Our target is a bacterial Mth938-like domain-containing protein, with this sequence: MKAKPPETPPGPVEAYDFGHITIHRRTYTSDVLVFPDGQVQSNWWRLEGHRLGLEDLADLLSRRPETIVVGTGSAGCMQLDPELPRRLAEMNVKIIAEPTAVAVATFNREFRTGRTGAAFHLTC

We start from this 72-residue minibinder: QERRAEERDFFRFFRRAFERYGSKMSPEKFERRMLDQLDAMFAQNPDYFSPAEREELRREFLRLFEELYRQQ

The two are predicted to dock like this:
Amino acid sequence: MKAKPPETPPGPVEAYDFGHITIHRRTYTSDVLVFPDGQVQSNWWRLEGHRLGLEDLADLLSRRPETIVVGTGSAGCMQLDPELPRRLAEMNVKIIAEPTAVAVATFNREFRTGRTGAAFHLTC
Amino acid sequence: QERRAEERDFFRFFRRAFERYGSKMSPEKFERRMLDQLDAMFAQNPDYFSPAEREELRREFLRLFEELYRQQ
Repeated sequence: MKAKPPETPPGPVEAYDFGHITIHRRTYTSDVLVFPDGQVQSNWWRLEGHRLGLEDLADLLSRRPETIVVGTGSAGCMQLDPELPRRLAEMNVKIIAEPTAVAVATFNREFRTGRTGAAFHLTC
Repeated sequence: QERRAEERDFFRFFRRAFERYGSKMSPEKFERRMLDQLDAMFAQNPDYFSPAEREELRREFLRLFEELYRQQ
């Protein structure tokens, strides 16, 4: 019996697998940002490929989210700068960082209940 | 046309990436990352770009890249 795929609760993200994310019936193959209004920015880069710093979230932060959900890759390999959660908390922004398959489910739940943005790394 | 939209999106991304990161990584690293991005676009749209069109776009990118870093 093959394992059942993870359930994705209702929300902007319709599907995710390694290297592919479907949002509002469009599939992206680059890393993406999802803004609190549901708009998607493709080709999200970071200064360091497997590291997340405050500057890498500038576009999301300009939209004044209450919560940012970060997908850290299919294997969860992306690392947050150690000071990032504290710096975000000083701005009244909660960060939730999880492997991307889990993060998409979390984002869909959080999106329903507040101003929630996301940053999704799609690969390893 | 889808080809033209993909080209426009790539060069818009290039300008944004240069503004945010161009002074924070070496020109060589930035160039490599942008060429990898361009190659990913070709791979994602294999029927949109002939080999000649891919070469033309690589040359256009490299010309603009050198112009931007010359002006710094």

The site on the target includes a loop carrying Asn43, Trp45, Arg46 and Leu47. To one side is a helix with Glu55, Asp56 and Asp59; to the other are Gln41, Ser42 and the stretch from Arg26 to Ser30. Two binder helices face this surface. Every structure and binding outcome here is computed, not measured. Each candidate swaps residues in the binder and is compared with the running best.

We begin with F13H, K24R, Q37S and Q44E. Phe13 rests on the target's Asn43 and Trp45, and Gln37 hydrogen-bonds to both. Lys24 pairs with target Glu55, and Gln44 hydrogen-bonds to target Thr29. Predicted affinity increases greatly, making this the running best. Glu44 now lies against the target's Tyr28 and hydrogen-bonds to Thr29 and Ser30, backbone included. Ser37 bonds to Trp45 and, through a backbone contact, to Asn43. Arg24 keeps the salt bridge and adds Leu47, while His13 only grazes the target. The binder's Glu6 and Asn45 also pick up target Arg26. The richer polar network probably helps, though no single swap can take the credit.

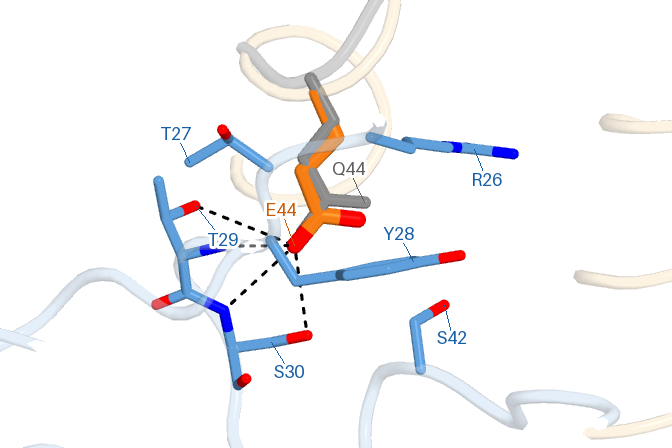
Q44E near target Tyr28, Thr29 and Ser30, with the old binder laid onto the new pose; the old side chain is gray, the new one orange and target residues blue. In every panel, a dashed line is a polar contact in that particular model; the description keeps to bonds found in a majority of the models.

Next, N45W replaces the binder loop asparagine that hydrogen-bonds to target Arg26. The candidate ranks far worse. The tryptophan lies against Arg26 without that bond, and the backbone hydrogen bonds involving binder Ser37 and Glu44 disappear. A bulky ring here seems to unseat its neighbors.

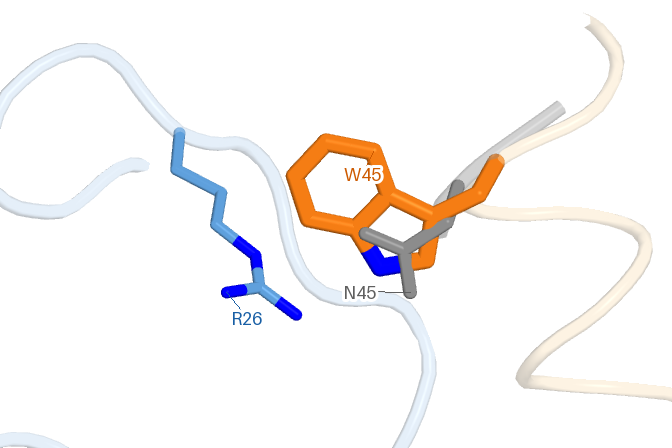
N45W beside target Arg26.

A17G removes the methyl group that the binder's Ala17 rests on target Trp45. This is predicted to weaken binding sharply. Glycine scarcely reaches the ring, and Ser37 loses its bond to it. Lost packing is a likely cause, and glycine also tends to destabilize helices.

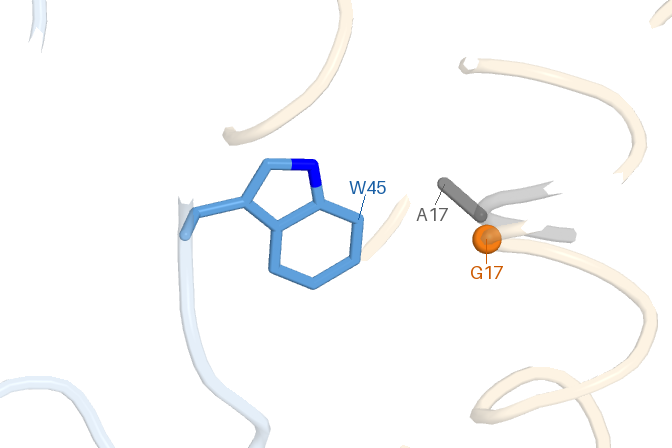
A17G beside target Trp45.

What about A43V, where the binder's alanine just brushes target Thr29? Predicted affinity is essentially unchanged, and we keep the running best. Valine makes the same faint contact, so its extra bulk apparently finds nothing to do.

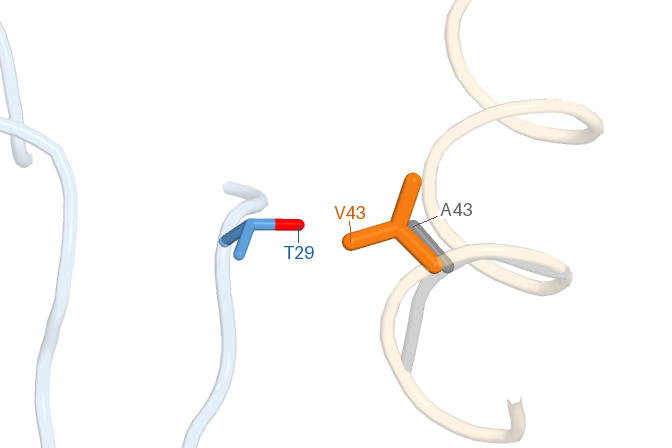
A43V beside target Thr29.

R20K changes the binder arginine that forms a salt bridge with target Asp59. The candidate is predicted to bind far worse. Lysine still makes the bridge, but binder Arg16 loses its own to Asp59, and Glu6 parts from target Arg26. Charge alone seems insufficient: arginine's broad, flat tip may hold a geometry that lysine cannot.

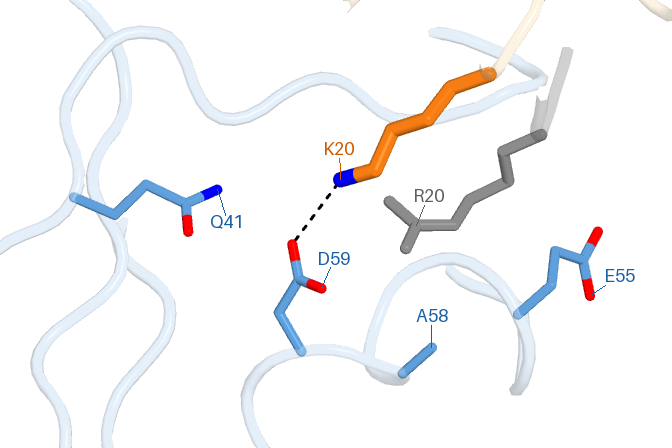
R20K with target Gln41, Glu55, Ala58 and Asp59.

Now take E6L with H13N. Glu6 pairs with the target's Arg26, and His13 grazes its Gln41 and Ser42. The pair ranks worse. Leu6 finds no steady partner and Asn13 hardly reaches Gln41, so a salt bridge goes with nothing to replace it. We cannot say which swap matters more.

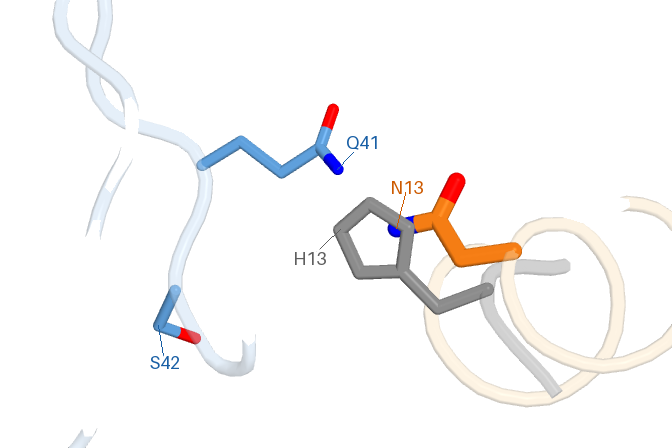
H13N near target Gln41 and Ser42.

The next candidate combines H13D, R16L, A17E and A40S. His13 and Ala40 touch the target only lightly, Arg16 pairs with its Asp59, and Ala17 sits on its Trp45. Together the swaps are predicted to be severely damaging. No reliable bound arrangement emerges, so we have no new contacts to read. Removing a positive charge and adding acids near the target's acidic helix could plausibly cause repulsion.

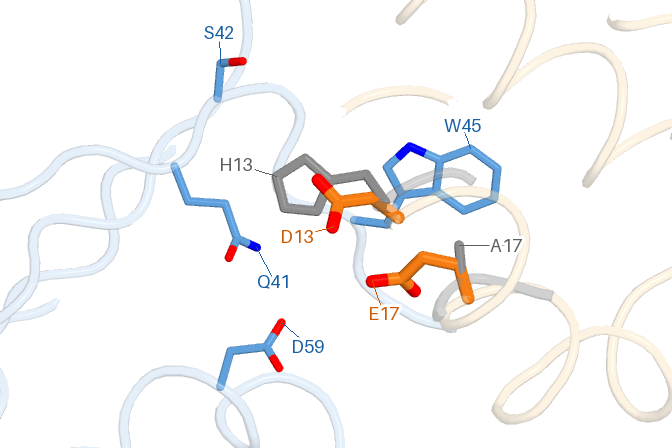
H13D and A17E, laid onto the earlier design's pose, with target Gln41, Ser42, Trp45 and Asp59.

R33H alters an arginine that lies along target Trp45 and hydrogen-bonds to the backbone of target Arg46. Predicted affinity decreases steeply. Histidine still touches the ring but loses the backbone bond, and binder Ser37 lets go of Trp45. It is probably too short to do both of arginine's jobs.

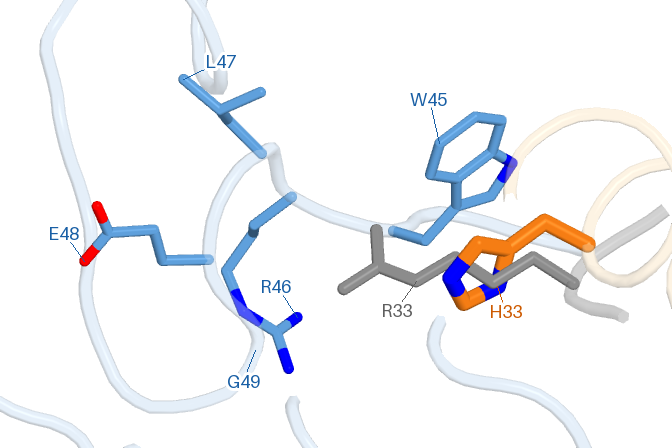
R33H with target Trp45, Arg46 and Leu47.

Then come E6G, F10W, F30W and R33I. Glu6 pairs with the target's Arg26, Phe10 skims Asn43, and Phe30 and Arg33 lean on Trp45, with Arg33 also bonding to the Arg46 backbone. This candidate ranks far worse, and its placement on the target is uncertain. Isoleucine cannot supply arginine's hydrogen bond, and the larger rings may crowd the interface, but we cannot separate these effects.

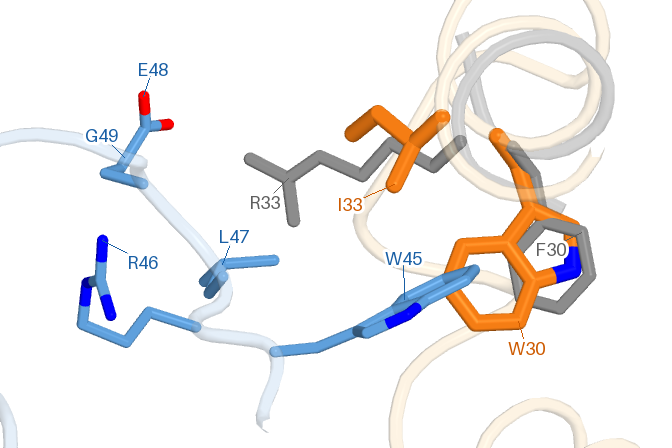
R33I and F30W, laid onto the earlier design's pose, with target Trp45, Arg46 and Leu47.

With H13L we return to the histidine that grazes target Gln41 and Ser42. The swap is predicted to strengthen binding, and we carry it forward. Leucine settles against the target's Asn43 and Trp45, while binder Met25 gains contact with Trp45 and Arg16 packs against Asp59. A compact nonpolar side chain appears to fill this spot better than histidine.

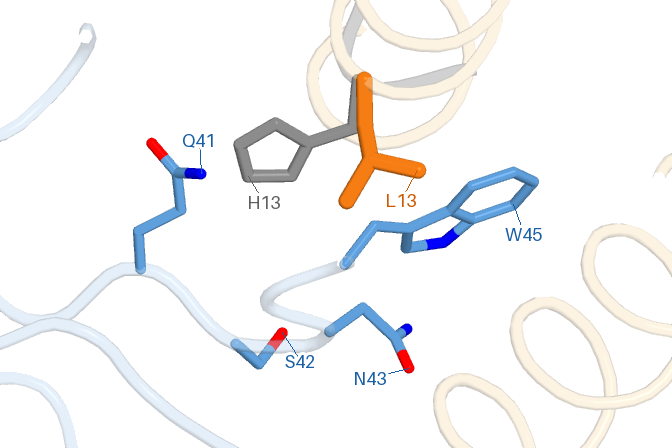
H13L with target Gln41, Ser42, Asn43 and Trp45.

E44S shortens the glutamate that lies on target Tyr28 and hydrogen-bonds to Ser30 and the backbone of Thr29 and Ser30. We see a large decrease in predicted affinity. Serine keeps only a faint touch on Thr29. It presumably lacks both the reach and the carboxylate needed to accept those bonds.

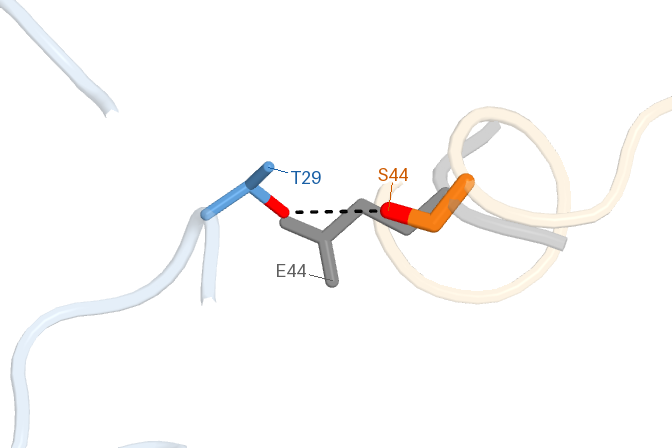
E44S beside target Thr29, with the old binder laid onto the new pose.

Now consider E6I, R24K, M25L and D39N. Glu6 pairs with the target's Arg26, Arg24 meets Leu47 and Glu55, Met25 touches Trp45 and Leu47, and Asp39 has no steady partner. The set is predicted to be tolerated, ranking about level, so the running best stays. Lys24 keeps arginine's contacts, Leu25 retains Leu47, and Ile6 and Asn39 hold nothing steadily. The Glu6 bridge looks dispensable here, although new hydrogen bonds from binder Arg33 and Glu44 may offset its loss.

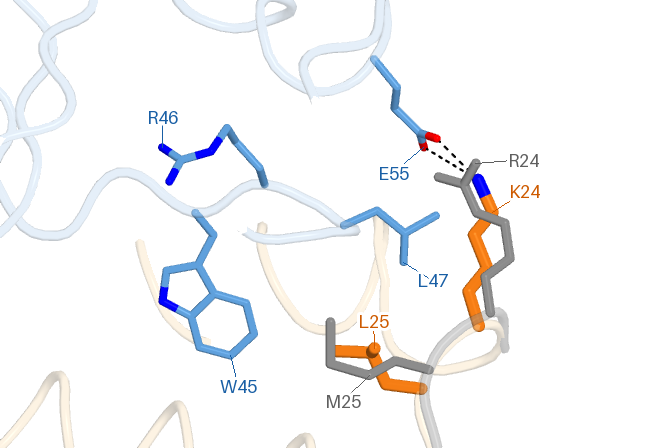
M25L and R24K with target Trp45, Leu47 and Glu55.

S37Q restores the starting glutamine where serine nestles against target Asn43, with a backbone hydrogen bond there and another bond to Trp45. It is predicted to bind much worse. Glutamine still bonds to Asn43, but both of serine's bonds go, and binder Glu44 slips off target Tyr28. The longer side chain probably holds the helix away. This isolates one of our opening swaps and supports a real contribution from serine.

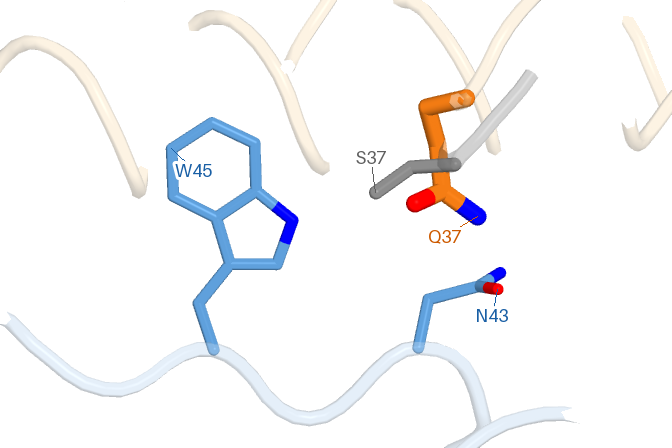
S37Q with target Asn43 and Trp45.

Another candidate brings E6Q, L13M, R20E and A43I. Glu6 and Arg20 pair with the target's Arg26 and Asp59, respectively; Leu13 rests on Asn43 and Trp45, and Ala43 brushes Thr29. It ranks far worse, with no dependable model of the complex. Reversing the charge opposite Asp59 is a natural suspect, though the other swaps may contribute.

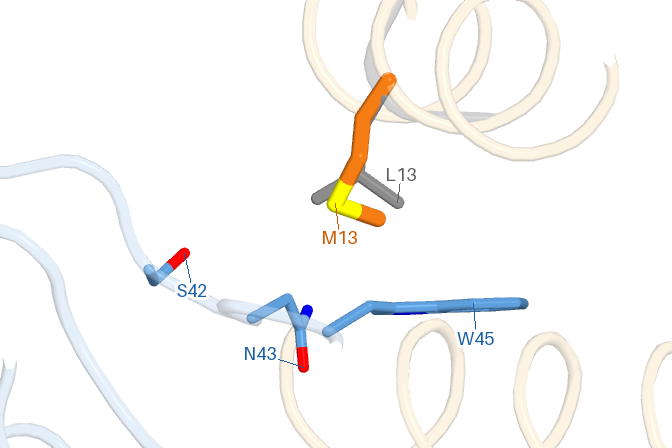
L13M, laid onto the earlier design's pose, with target Ser42, Asn43 and Trp45.

We move to F10M, A17I, Y21W and M25Q. Phe10 skims the target's Asn43, Ala17 touches Trp45, and Met25 touches Trp45 and Leu47. Tyr21 spans Trp45 to Leu47 and hydrogen-bonds to Asp56. These swaps are predicted to weaken binding greatly. Trp21 still packs broadly but loses the Asp56 bond, Ile17 stays on Trp45, and Met10 and Gln25 make little contact. Losing tyrosine's hydroxyl may matter, as may extra bulk around target Trp45.

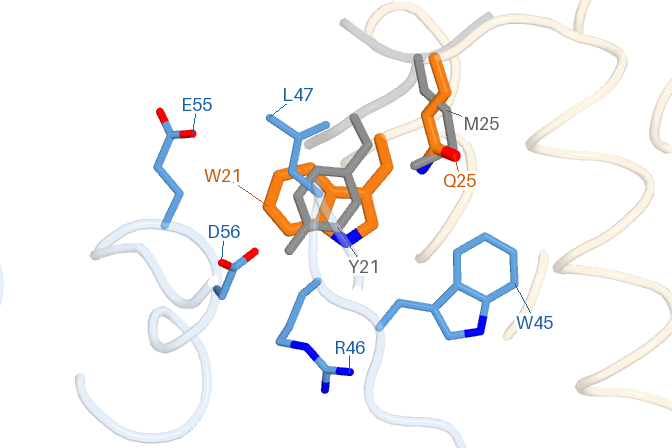
Y21W and M25Q with target Trp45, Leu47, Glu55 and Asp56.

Next we have F14M and A17N. Phe14 has no steady contact with the target, while Ala17 sits on its Trp45. The pair is predicted to be advantageous and becomes the running best. Both new side chains lie against Trp45. Binder Arg33 adds a hydrogen bond to the target's Leu47 backbone, and Ser37 adds one to Asn43. Flexible methionine may reach where phenylalanine could not, but neither swap is tested alone.

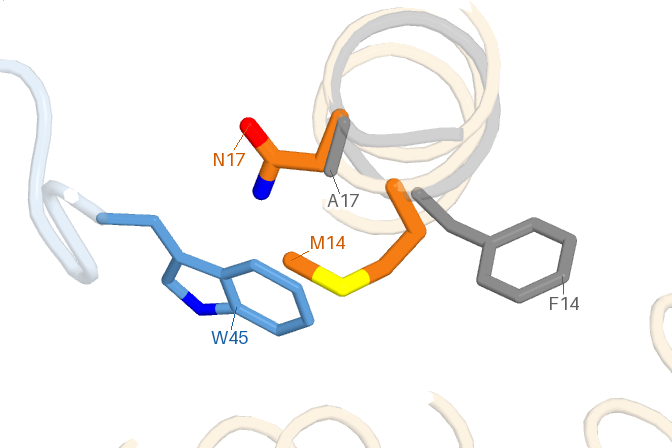
A17N and F14M beside target Trp45.

A40N replaces an alanine lightly touching target Thr29, Ser30 and Asn43. Predicted affinity holds about steady, so alanine stays. The asparagine meets Ser30 and hydrogen-bonds to Asn43, but binder Ser37 loses a bond to that same residue, Glu44 shifts partners and the Glu6 bridge goes. The gains and losses seem to cancel.

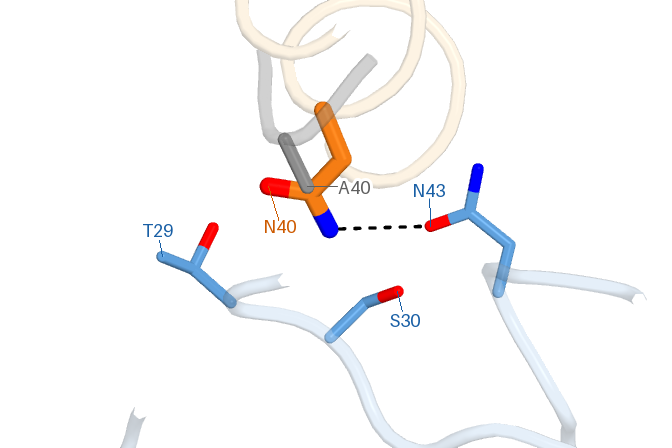
A40N with target Thr29, Ser30 and Asn43.

Now come L13M, R24K, R33Y and M34R. Leu13 at this point rests on the target's Gln41 and Asn43, and Arg24 meets Leu47 and Glu55. Arg33 and Met34 lie on Trp45, with Arg33 also bonding to the Arg46 and Leu47 backbone. The candidate is predicted to bind far worse. Tyr33 loses the Leu47 bond, Arg34 hardly reaches Trp45, Met13 keeps only Gln41, and Lys24 only Glu55. Binder Ser37 also loses its backbone bond to Asn43. A looser hold on the target loop is a plausible shared cause.

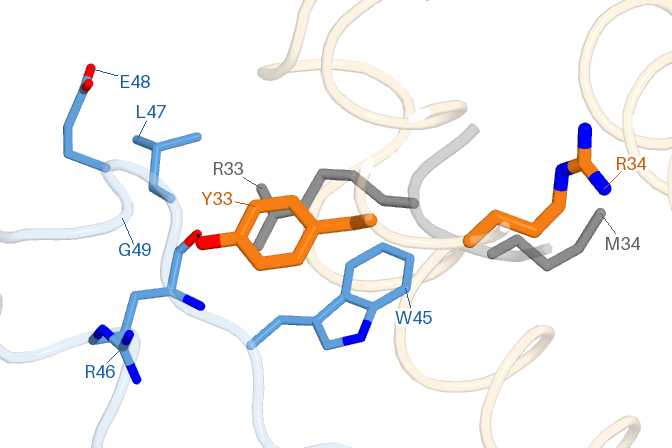
R33Y and M34R with target Trp45, Arg46 and Leu47.

The best design overall is therefore the one completed by F14M and A17N. It ranks far better than the start, has a confidently predicted interface, and carries F13L, F14M, A17N, K24R, Q37S and Q44E: QERRAEERDFFRLMRRNFERYGSRMSPEKFERRMLDSLDAMFAENPDYFSPAEREELRREFLRLFEELYRQQ

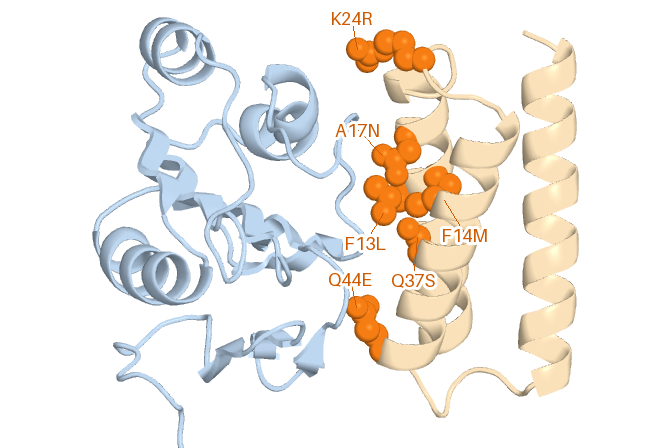
The whole final complex, with the target pale blue, the binder pale orange and side chains that differ from the start as orange spheres.

So what does this target want? The predictions favor a close fit around its Trp45, supplied by the binder's Met14, Asn17, Tyr21, Phe30, Arg33 and Met34, with nonpolar Leu13 alongside. They also favor side chains sized to reach the target's backbone: tyrosine at 21, which also bonds to Asp56, arginine at 33, a small serine at 37 and a long glutamate at 44, with Asn45 meeting target Arg26 nearby.

Opposite the target's acidic helix, the predictions favor positive charge at binder positions 16, 20 and 24. Position 20 prefers arginine specifically, while 24 appears able to take lysine. Positions 6, 39, 40 and 43 look more forgiving. The predictions argue against glycine at 17, histidine at 33, glutamine at 37, serine at 44 and tryptophan at 45, and, less certainly, against new acids facing Asp59.